A leucine in one loop of the target offers a partner two things at once: a hydrophobic side chain to pack against and a backbone to hydrogen-bond with. The target is a PRC-barrel domain-containing protein from Natronorubrum aibiense, and the binder is a 119-residue nanobody.

Target sequence: MENLLASDLQHKSVVGIDGSEVGVVHNVTMRVKSGTLENLVVDPHGRFSSQSAGFEMTDDDRLLIPISCIQDIRDHIIISE

Starting nanobody: QVQLQESGGGLVQAGGSLRLSCAASGITIRDFYVAWYRQTPGKQRERIAIIDLDGSIKYVDSVKGRFTISRDDAKNTMYLQMNSLIPEDTAVYYCNLVQLTLSGFNNFWGRGTQVTVSS

Computed backbone of the complex, before any changes:
Amino acid sequence: MENLLASDLQHKSVVGIDGSEVGVVHNVTMRVKSGTLENLVVDPHGRFSSQSAGFEMTDDDRLLIPISCIQDIRDHIIISE
Amino acid sequence: QVQLQESGGGLVQAGGSLRLSCAASGITIRDFYVAWYRQTPGKQRERIAIIDLDGSIKYVDSVKGRFTISRDDAKNTMYLQMNSLIPEDTAVYYCNLVQLTLSGFNNFWGRGTQVTVSS
């Protein structure tokens, strides 16, 4: 059953397992050969600190959140560090 | 029908070593993130080691220099070598596989293996 579209991730809210608001998915990065997603590219919530969470930032001030941090995907994407 | 089975846990004296194994069946681990977690009673499960898709490895500070995560994709197995064990390492250890593709999100867990470090 194939029902996860790239558009299904775009605009989803990202929250930490502790309830912190992280941001909103802008885009994803992918390994083309395997079709495995590598990162969420996230527009950070205005008060989120990438430094305290240890995430890299893109040149245009978005968070790169590794897929390995994802704990669950429902209405929101839930991450743990 | 995907199953992860940890082995290699047990009782060991402080300063000793153990090697944990996690064999996967029903799925090939090659394109998965592989990780080890541990949990003590009353605490949240903690990720202590992970191998990223590019092969890079990260550890929490409490195990750096003492623990080594590895994987053998041909044997469909991942490992955790634990050296210089201390009583604070006593926990249930879980292996974990994570993958996100356009087909879906897969997050698989082992049943856990007890590690007890006595002084």

Every structure here, and every gain, loss or tie, is a computed estimate rather than a measurement. Numbering runs sequentially along each chain, without an antibody scheme. The leucine is target Leu37, which lies with Ile67, Ile70 and Ile73 in the hydrophobic patch that the nanobody's CDR3 covers. Mutations are always in the nanobody, and each mutant is made from and compared with the template, the best design so far.

## Leu100Asp

Leu100, in CDR3, pairs its backbone with target Leu37 and packs against Leu37, Ile67 and Ile73. With aspartate here, predicted binding trails the template's. No reliable pose emerges, probably because a carboxylate is costly to bury among aliphatic side chains.

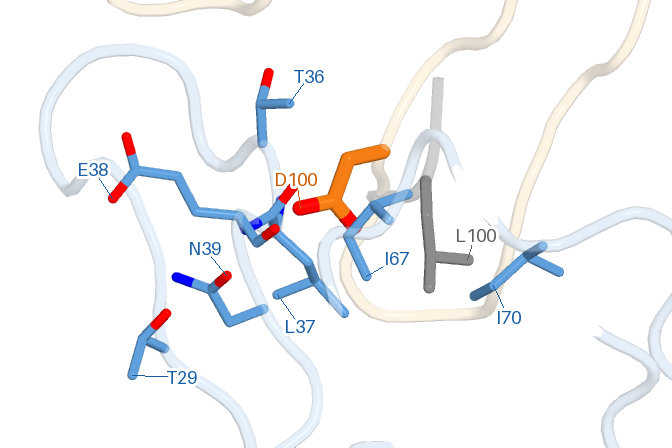
Leu100Asp overlaid on the template's pose near target Leu37, Ile67 and Ile70, with the old side chain gray, the new orange and target residues blue. Dashes in these pictures mark polar contacts in a single prediction; a bond that most other predictions lack is treated as absent in the text.

## Tyr33Arg

Tyr33, in CDR1, rests against the target's helical Ile67 and Ser68. Arginine produces weaker predicted binding. The complex cannot be placed with confidence; a flexible, charged chain is presumably a poor substitute for a flat ring against isoleucine.

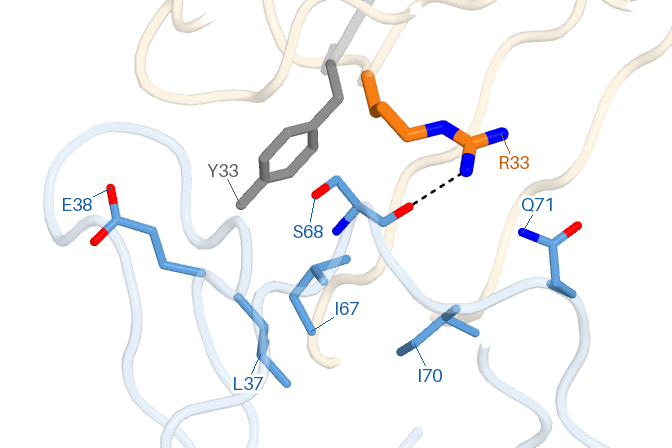
Tyr33Arg with target Ile67 and Ser68.

## Gln99Asn

Gln99, in CDR3, only grazes target Thr36. Shortening it to asparagine is predicted to strengthen binding, and this mutant becomes the template. Asn99 brushes target Ile67 instead, too slight a contact to explain the gain.

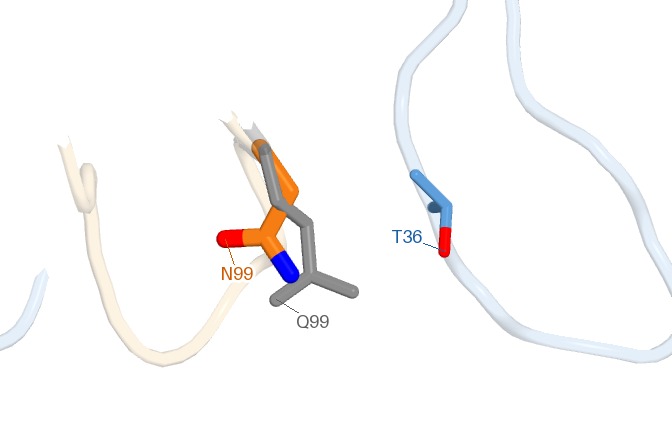
Gln99Asn with target Thr36.

## Asp54Tyr, Leu100Ile, Leu102Ala

Asp54, in CDR2, skims target Arg31. Leu100 keeps its contacts and now also packs on target Leu4, while Leu102 lightly meets target Leu4, Leu5 and Gly35. Together the mutations reduce predicted affinity sharply, leaving no credible pose. Isoleucine's branch near the backbone may fit badly at 100, but none of the three is isolated.

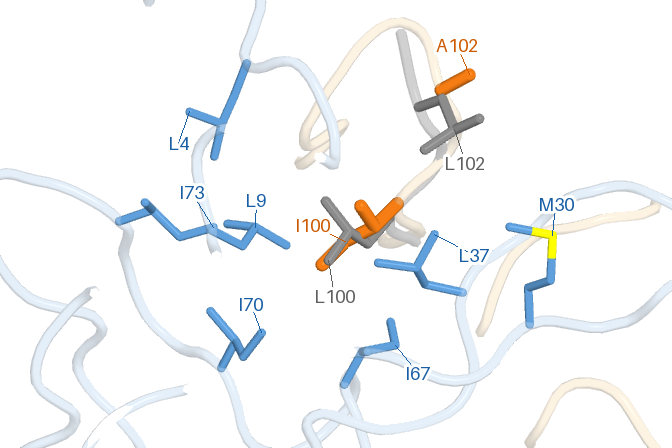
Leu100Ile and Leu102Ala with target Leu4, Met30, Leu37 and Ile67.

## Leu100Ile, Thr101Ser, Gly104Arg

Alongside Leu100 in its hydrophobic patch, Thr101 brushes target Leu4 and Gly35 through Leu37, and Gly104 brushes target Leu4. The computed effect is strongly unfavorable, and the pose is uncertain. Leu100Ile is common to this mutant and the previous one, which makes it a suspect without proving the case.

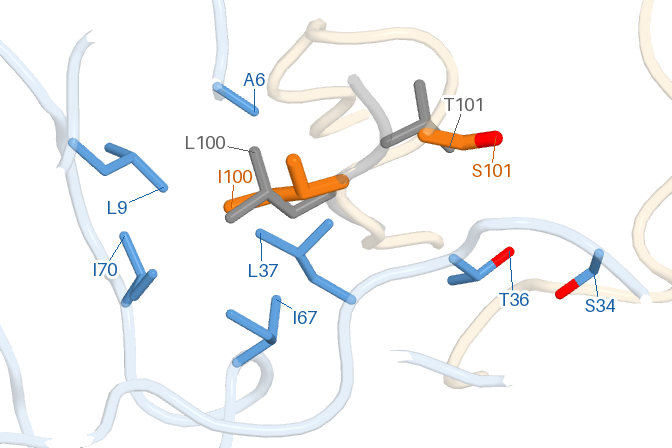
Leu100Ile and Thr101Ser with target Thr36, Leu37, Ile67 and Ile70.

## Ile50Thr, Leu102Tyr, Gly104Glu

Ile50, in CDR2, just reaches target Ser68, while Leu102 and Gly104 both skim target Leu4. Modelled binding falls short of the template's. With no dependable pose, a more polar residue at 50 or a bulkier one at 102 is only a guess at the cause.

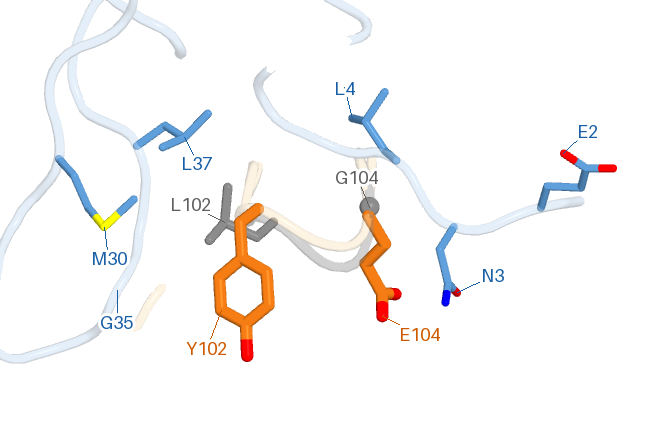
Leu102Tyr and Gly104Glu with target Glu2, Leu4, Met30 and Leu37.

## Asp54Leu, Gly104Asp, Phe108Ser

Asp54 and Gly104 make glancing contact with target Arg31 and Leu4 respectively, and Phe108, in CDR3, has no persistent partner. The combination produces much weaker predicted binding and no convincing pose. Removing an acid near Arg31 might matter, but such faint contacts do not explain so large a loss.

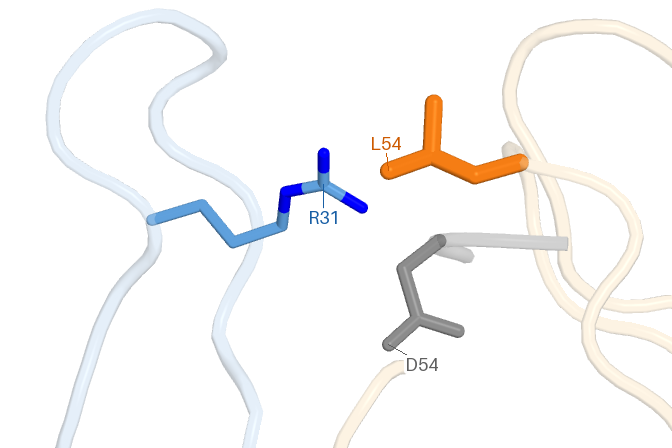
Asp54Leu overlaid on the template's pose, with target Arg31.

## Asp52Glu

Asp52, in CDR2, makes no lasting contact with the target. Glutamate is predicted to leave binding about unchanged, so the template stays. The extra methylene brings the side chain just to target Ser68, apparently too loosely to help.

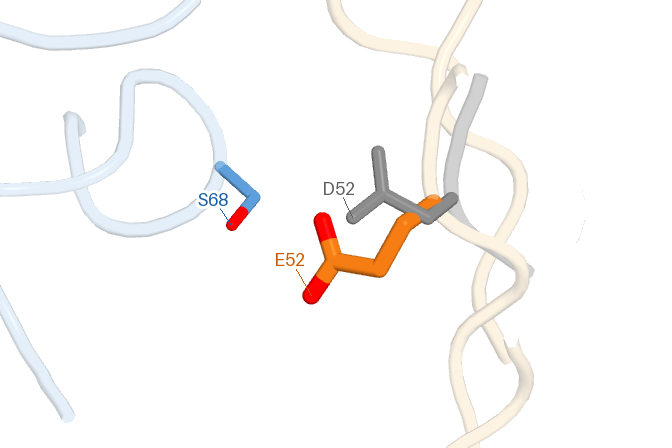
Asp52Glu with target Ser68.

## Phe108Arg

Phe108 has no stable hold on the target. Replacing it with arginine comes out roughly neutral for predicted affinity. Arg108 finds no steady partner either, which suggests the position lies outside the working interface.

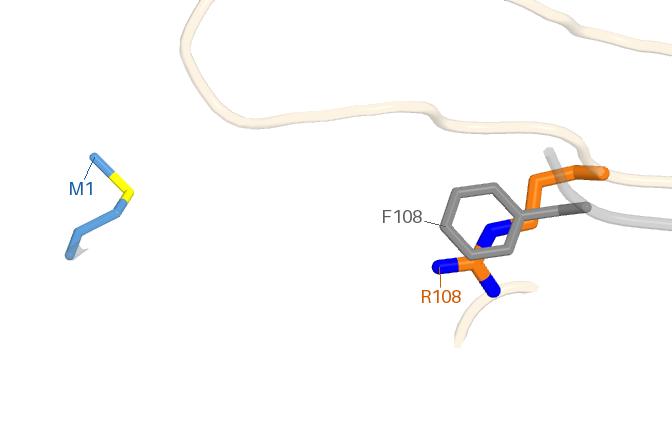
Phe108Arg with target Met1.

## Gly104Lys

Gly104 lies at the rim, lightly touching target Leu4. Lysine has essentially no computed effect on binding and is not kept. It skims the same residue, while nanobody Leu102 and Ser103 gain backbone hydrogen bonds to target Leu5 and Leu4, and Leu102 packs on target Ala6. These additions bring no evident advantage.

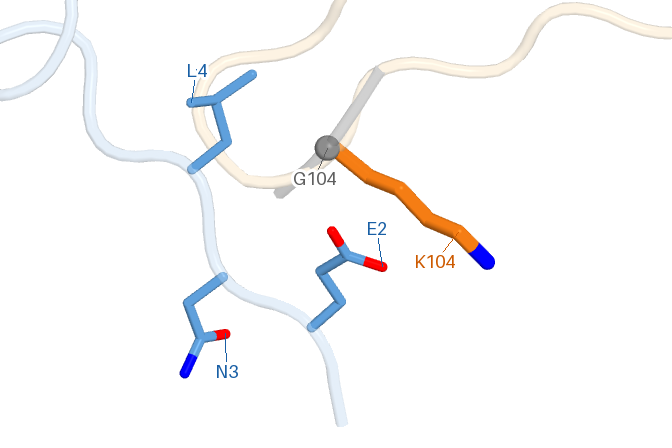
Gly104Lys with target Glu2, Asn3 and Leu4.

## Ser103Leu

Ser103, in CDR3, grazes target Glu2 and Asn3. Predicted binding by the leucine mutant resembles that of the template, which stays. Leu103 brushes target Met1 through Leu4, a terminal stretch that probably offers little burial.

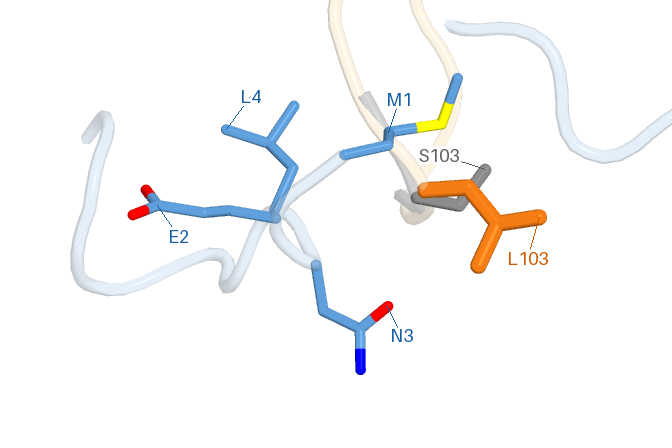
Ser103Leu with target Met1 through Leu4.

## Asn99Arg, Thr101Asn, Phe105Tyr

Asn99 skims target Ile67, and Thr101 the target's Leu37 loop. Phe105, in CDR3, packs firmly along target Ile70, Gln71, Asp72 and Ile73. These mutations yield far weaker predicted binding, with no trustworthy pose. A buried hydroxyl at 105 or crowding at 99 could be responsible; the effects cannot be separated.

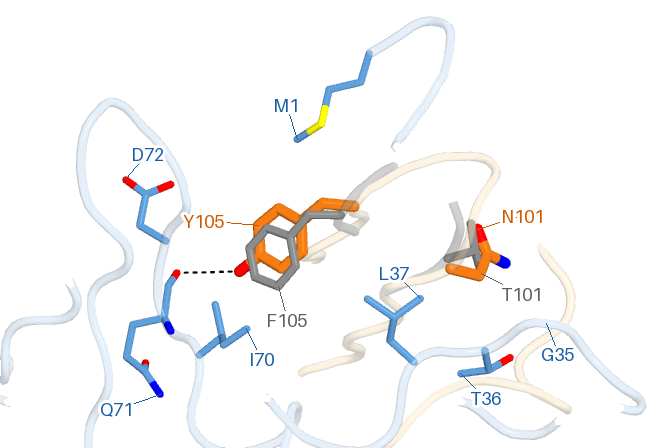
Phe105Tyr and Thr101Asn with target Thr36, Leu37, Ile70 and Gln71.

## Ile50Val, Asp52Glu, Gly104Glu

Ile50 grazes target Ser68, Asp52 has no steady partner, and Gly104 grazes target Leu4. The trio is predicted to strengthen binding and becomes the template.

Glu52 now hydrogen-bonds to target Ser68, which Val50 still brushes, and Glu104 skims target Glu2 and Leu4. Nanobody Tyr33 gains a hydrogen bond to the target's Leu37 backbone, framework Tyr37 gains one to target Gln71, and Leu102 packs on target Ala6. Since Asp52Glu alone was neutral, the smaller valine may let the glutamate settle, though Glu104 could also contribute.

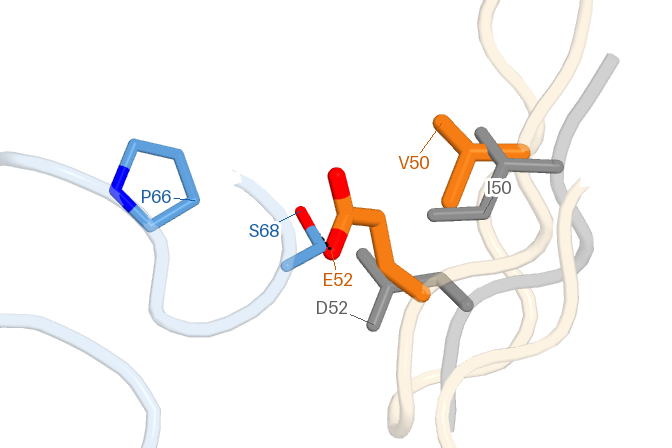
Asp52Glu and Ile50Val with target Pro66 and Ser68.

## Thr101Lys

Thr101 lightly touches target Leu4, Gly35 and Leu37. Lysine lowers predicted affinity. It skims target Ser34 through Thr36, and neighboring Leu102 loses its packing on target Ala6, Met30 and Leu37. The long side chain seems to unseat this part of CDR3.

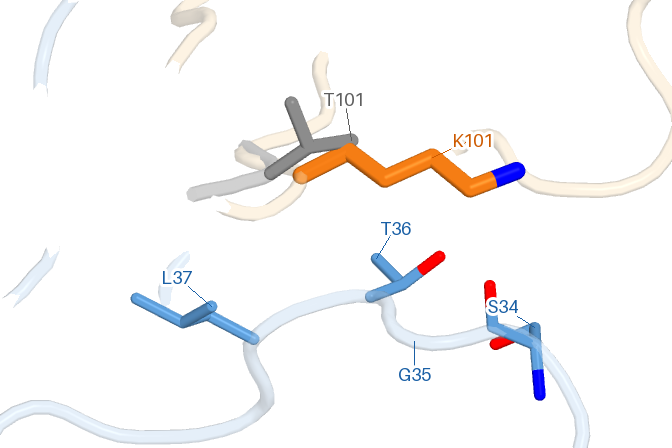
Thr101Lys with target Ser34 through Leu37.

## Asn99His

In this template, Asn99 grazes target Thr36. The computed effect of histidine is unfavorable. His99 keeps that light contact, and nanobody Leu53 even gains a backbone hydrogen bond to target Arg31, so the contacts do not explain the loss. As asparagine also beat glutamine, a compact side chain may suit the loop.

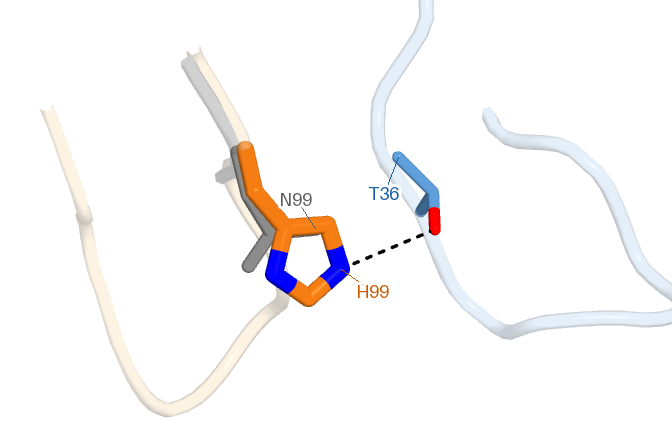
Asn99His with target Thr36.

## Leu53Gln, Leu100Ser, Asn107Ser

Leu53, in CDR2, packs on target Arg31 and Thr36, and Leu100 on target Leu37, Ile67 and Ile73. Asn107, in CDR3, hydrogen-bonds to the target's Gln71 backbone. Predicted binding falls far behind the template's, and no pose is reliable. Losing two leucines and shortening a hydrogen-bonding residue plausibly removes several supports at once.

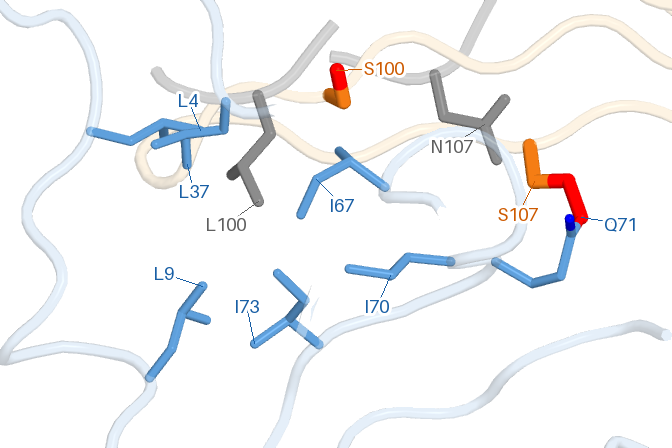
Leu100Ser and Asn107Ser with target Leu37, Ile67, Gln71 and Ile73.

## Tyr33Pro, Asp54Glu, Phe105Ala

Tyr33 packs on target Ile67 and Ser68 and hydrogen-bonds to the target backbone at Leu37 and Glu38. Asp54 skims target Arg31, and Phe105 covers target Ile70, Asp72 and Ile73. The result is much weaker predicted binding, without a secure pose. Removing both aromatic rings is the likeliest reason, though proline may also distort CDR1.

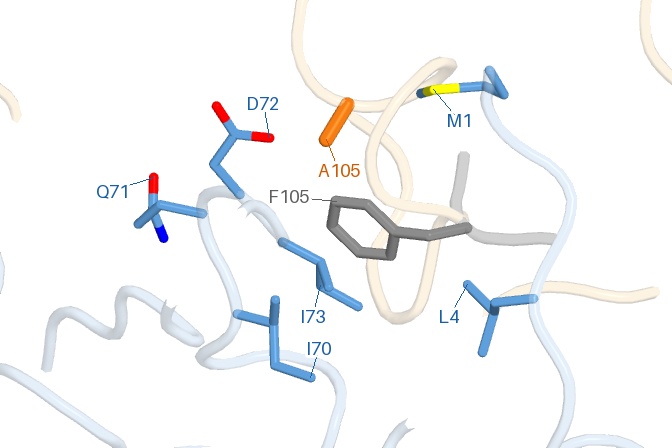
Phe105Ala overlaid on the template's pose, with target Ile70 through Ile73.

## Val98Gly

Val98, at the base of CDR3, brushes target Ile67 and Ile70. Glycine is predicted to strengthen binding and is carried forward. Gly98 makes no steady contact itself. Nanobody Leu53 trades packing on target Thr36 for Glu38 and gains a backbone hydrogen bond to target Arg31, while Tyr33 loses its bond to target Leu37. Extra room or flexibility may let the loops reseat, but the contacts alone do not establish why this helps.

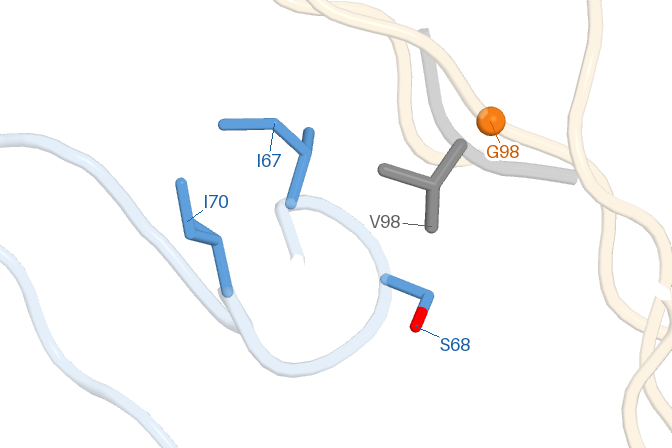
Val98Gly with target Ile67, Ser68 and Ile70.

## What the target wants

The best design carries Ile50Val, Asp52Glu, Val98Gly, Gln99Asn and Gly104Glu. Its predicted binding is far better than the starting nanobody's, although the modelled interface is only moderately confident.

Final nanobody: QVQLQESGGGLVQAGGSLRLSCAASGITIRDFYVAWYRQTPGKQRERIAVIELDGSIKYVDSVKGRFTISRDDAKNTMYLQMNSLIPEDTAVYYCNLGNLTLSEFNNFWGRGTQVTVSS

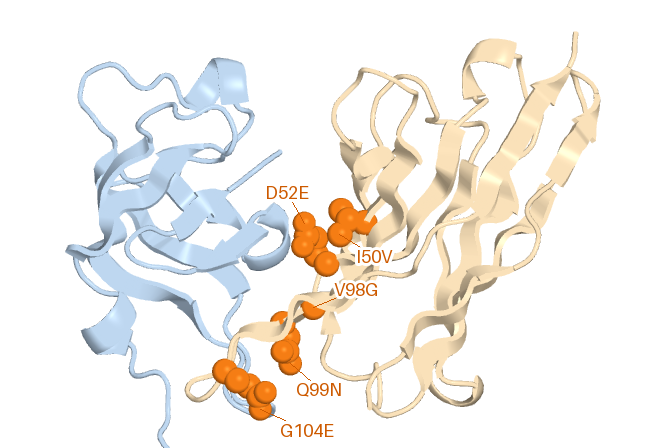
The final complex, with the target pale blue, the nanobody pale orange and side chains that differ from the start as orange spheres.

The predictions favor keeping the hydrophobic core and adjusting its surroundings. Leucine at nanobody position 100 pairs with the target's Leu37 backbone and packs on Leu37, Ile67 and Ile73. It is flanked by aromatics: Tyr33 on target Ile67 and Ser68, and Phe105 along target Ile70 through Ile73. Leu102 packs on target Met30 and Leu37 and bonds to the Leu5 backbone, while Leu53 lies against target Arg31 and Glu38. The support for Leu53, Leu102 and Phe105 comes only from contacts and combined mutants.

Polar side chains hold the edge. Glu52, favored in company with Val50 and Glu104, hydrogen-bonds to target Ser68. Framework Arg47 does too, and forms a salt bridge with target Glu81, while Asn107 bonds to the target's Gln71 backbone.

Around the core, the predictions prefer compact residues: glycine at 98, asparagine at 99 and threonine at 101, against target Thr36. Positions 103, 104 and 108 tolerate the single substitutions tried. They argue against aspartate at 100, arginine at 33, histidine at 99 and lysine at 101, and give no encouragement to replacing Leu100 even with isoleucine.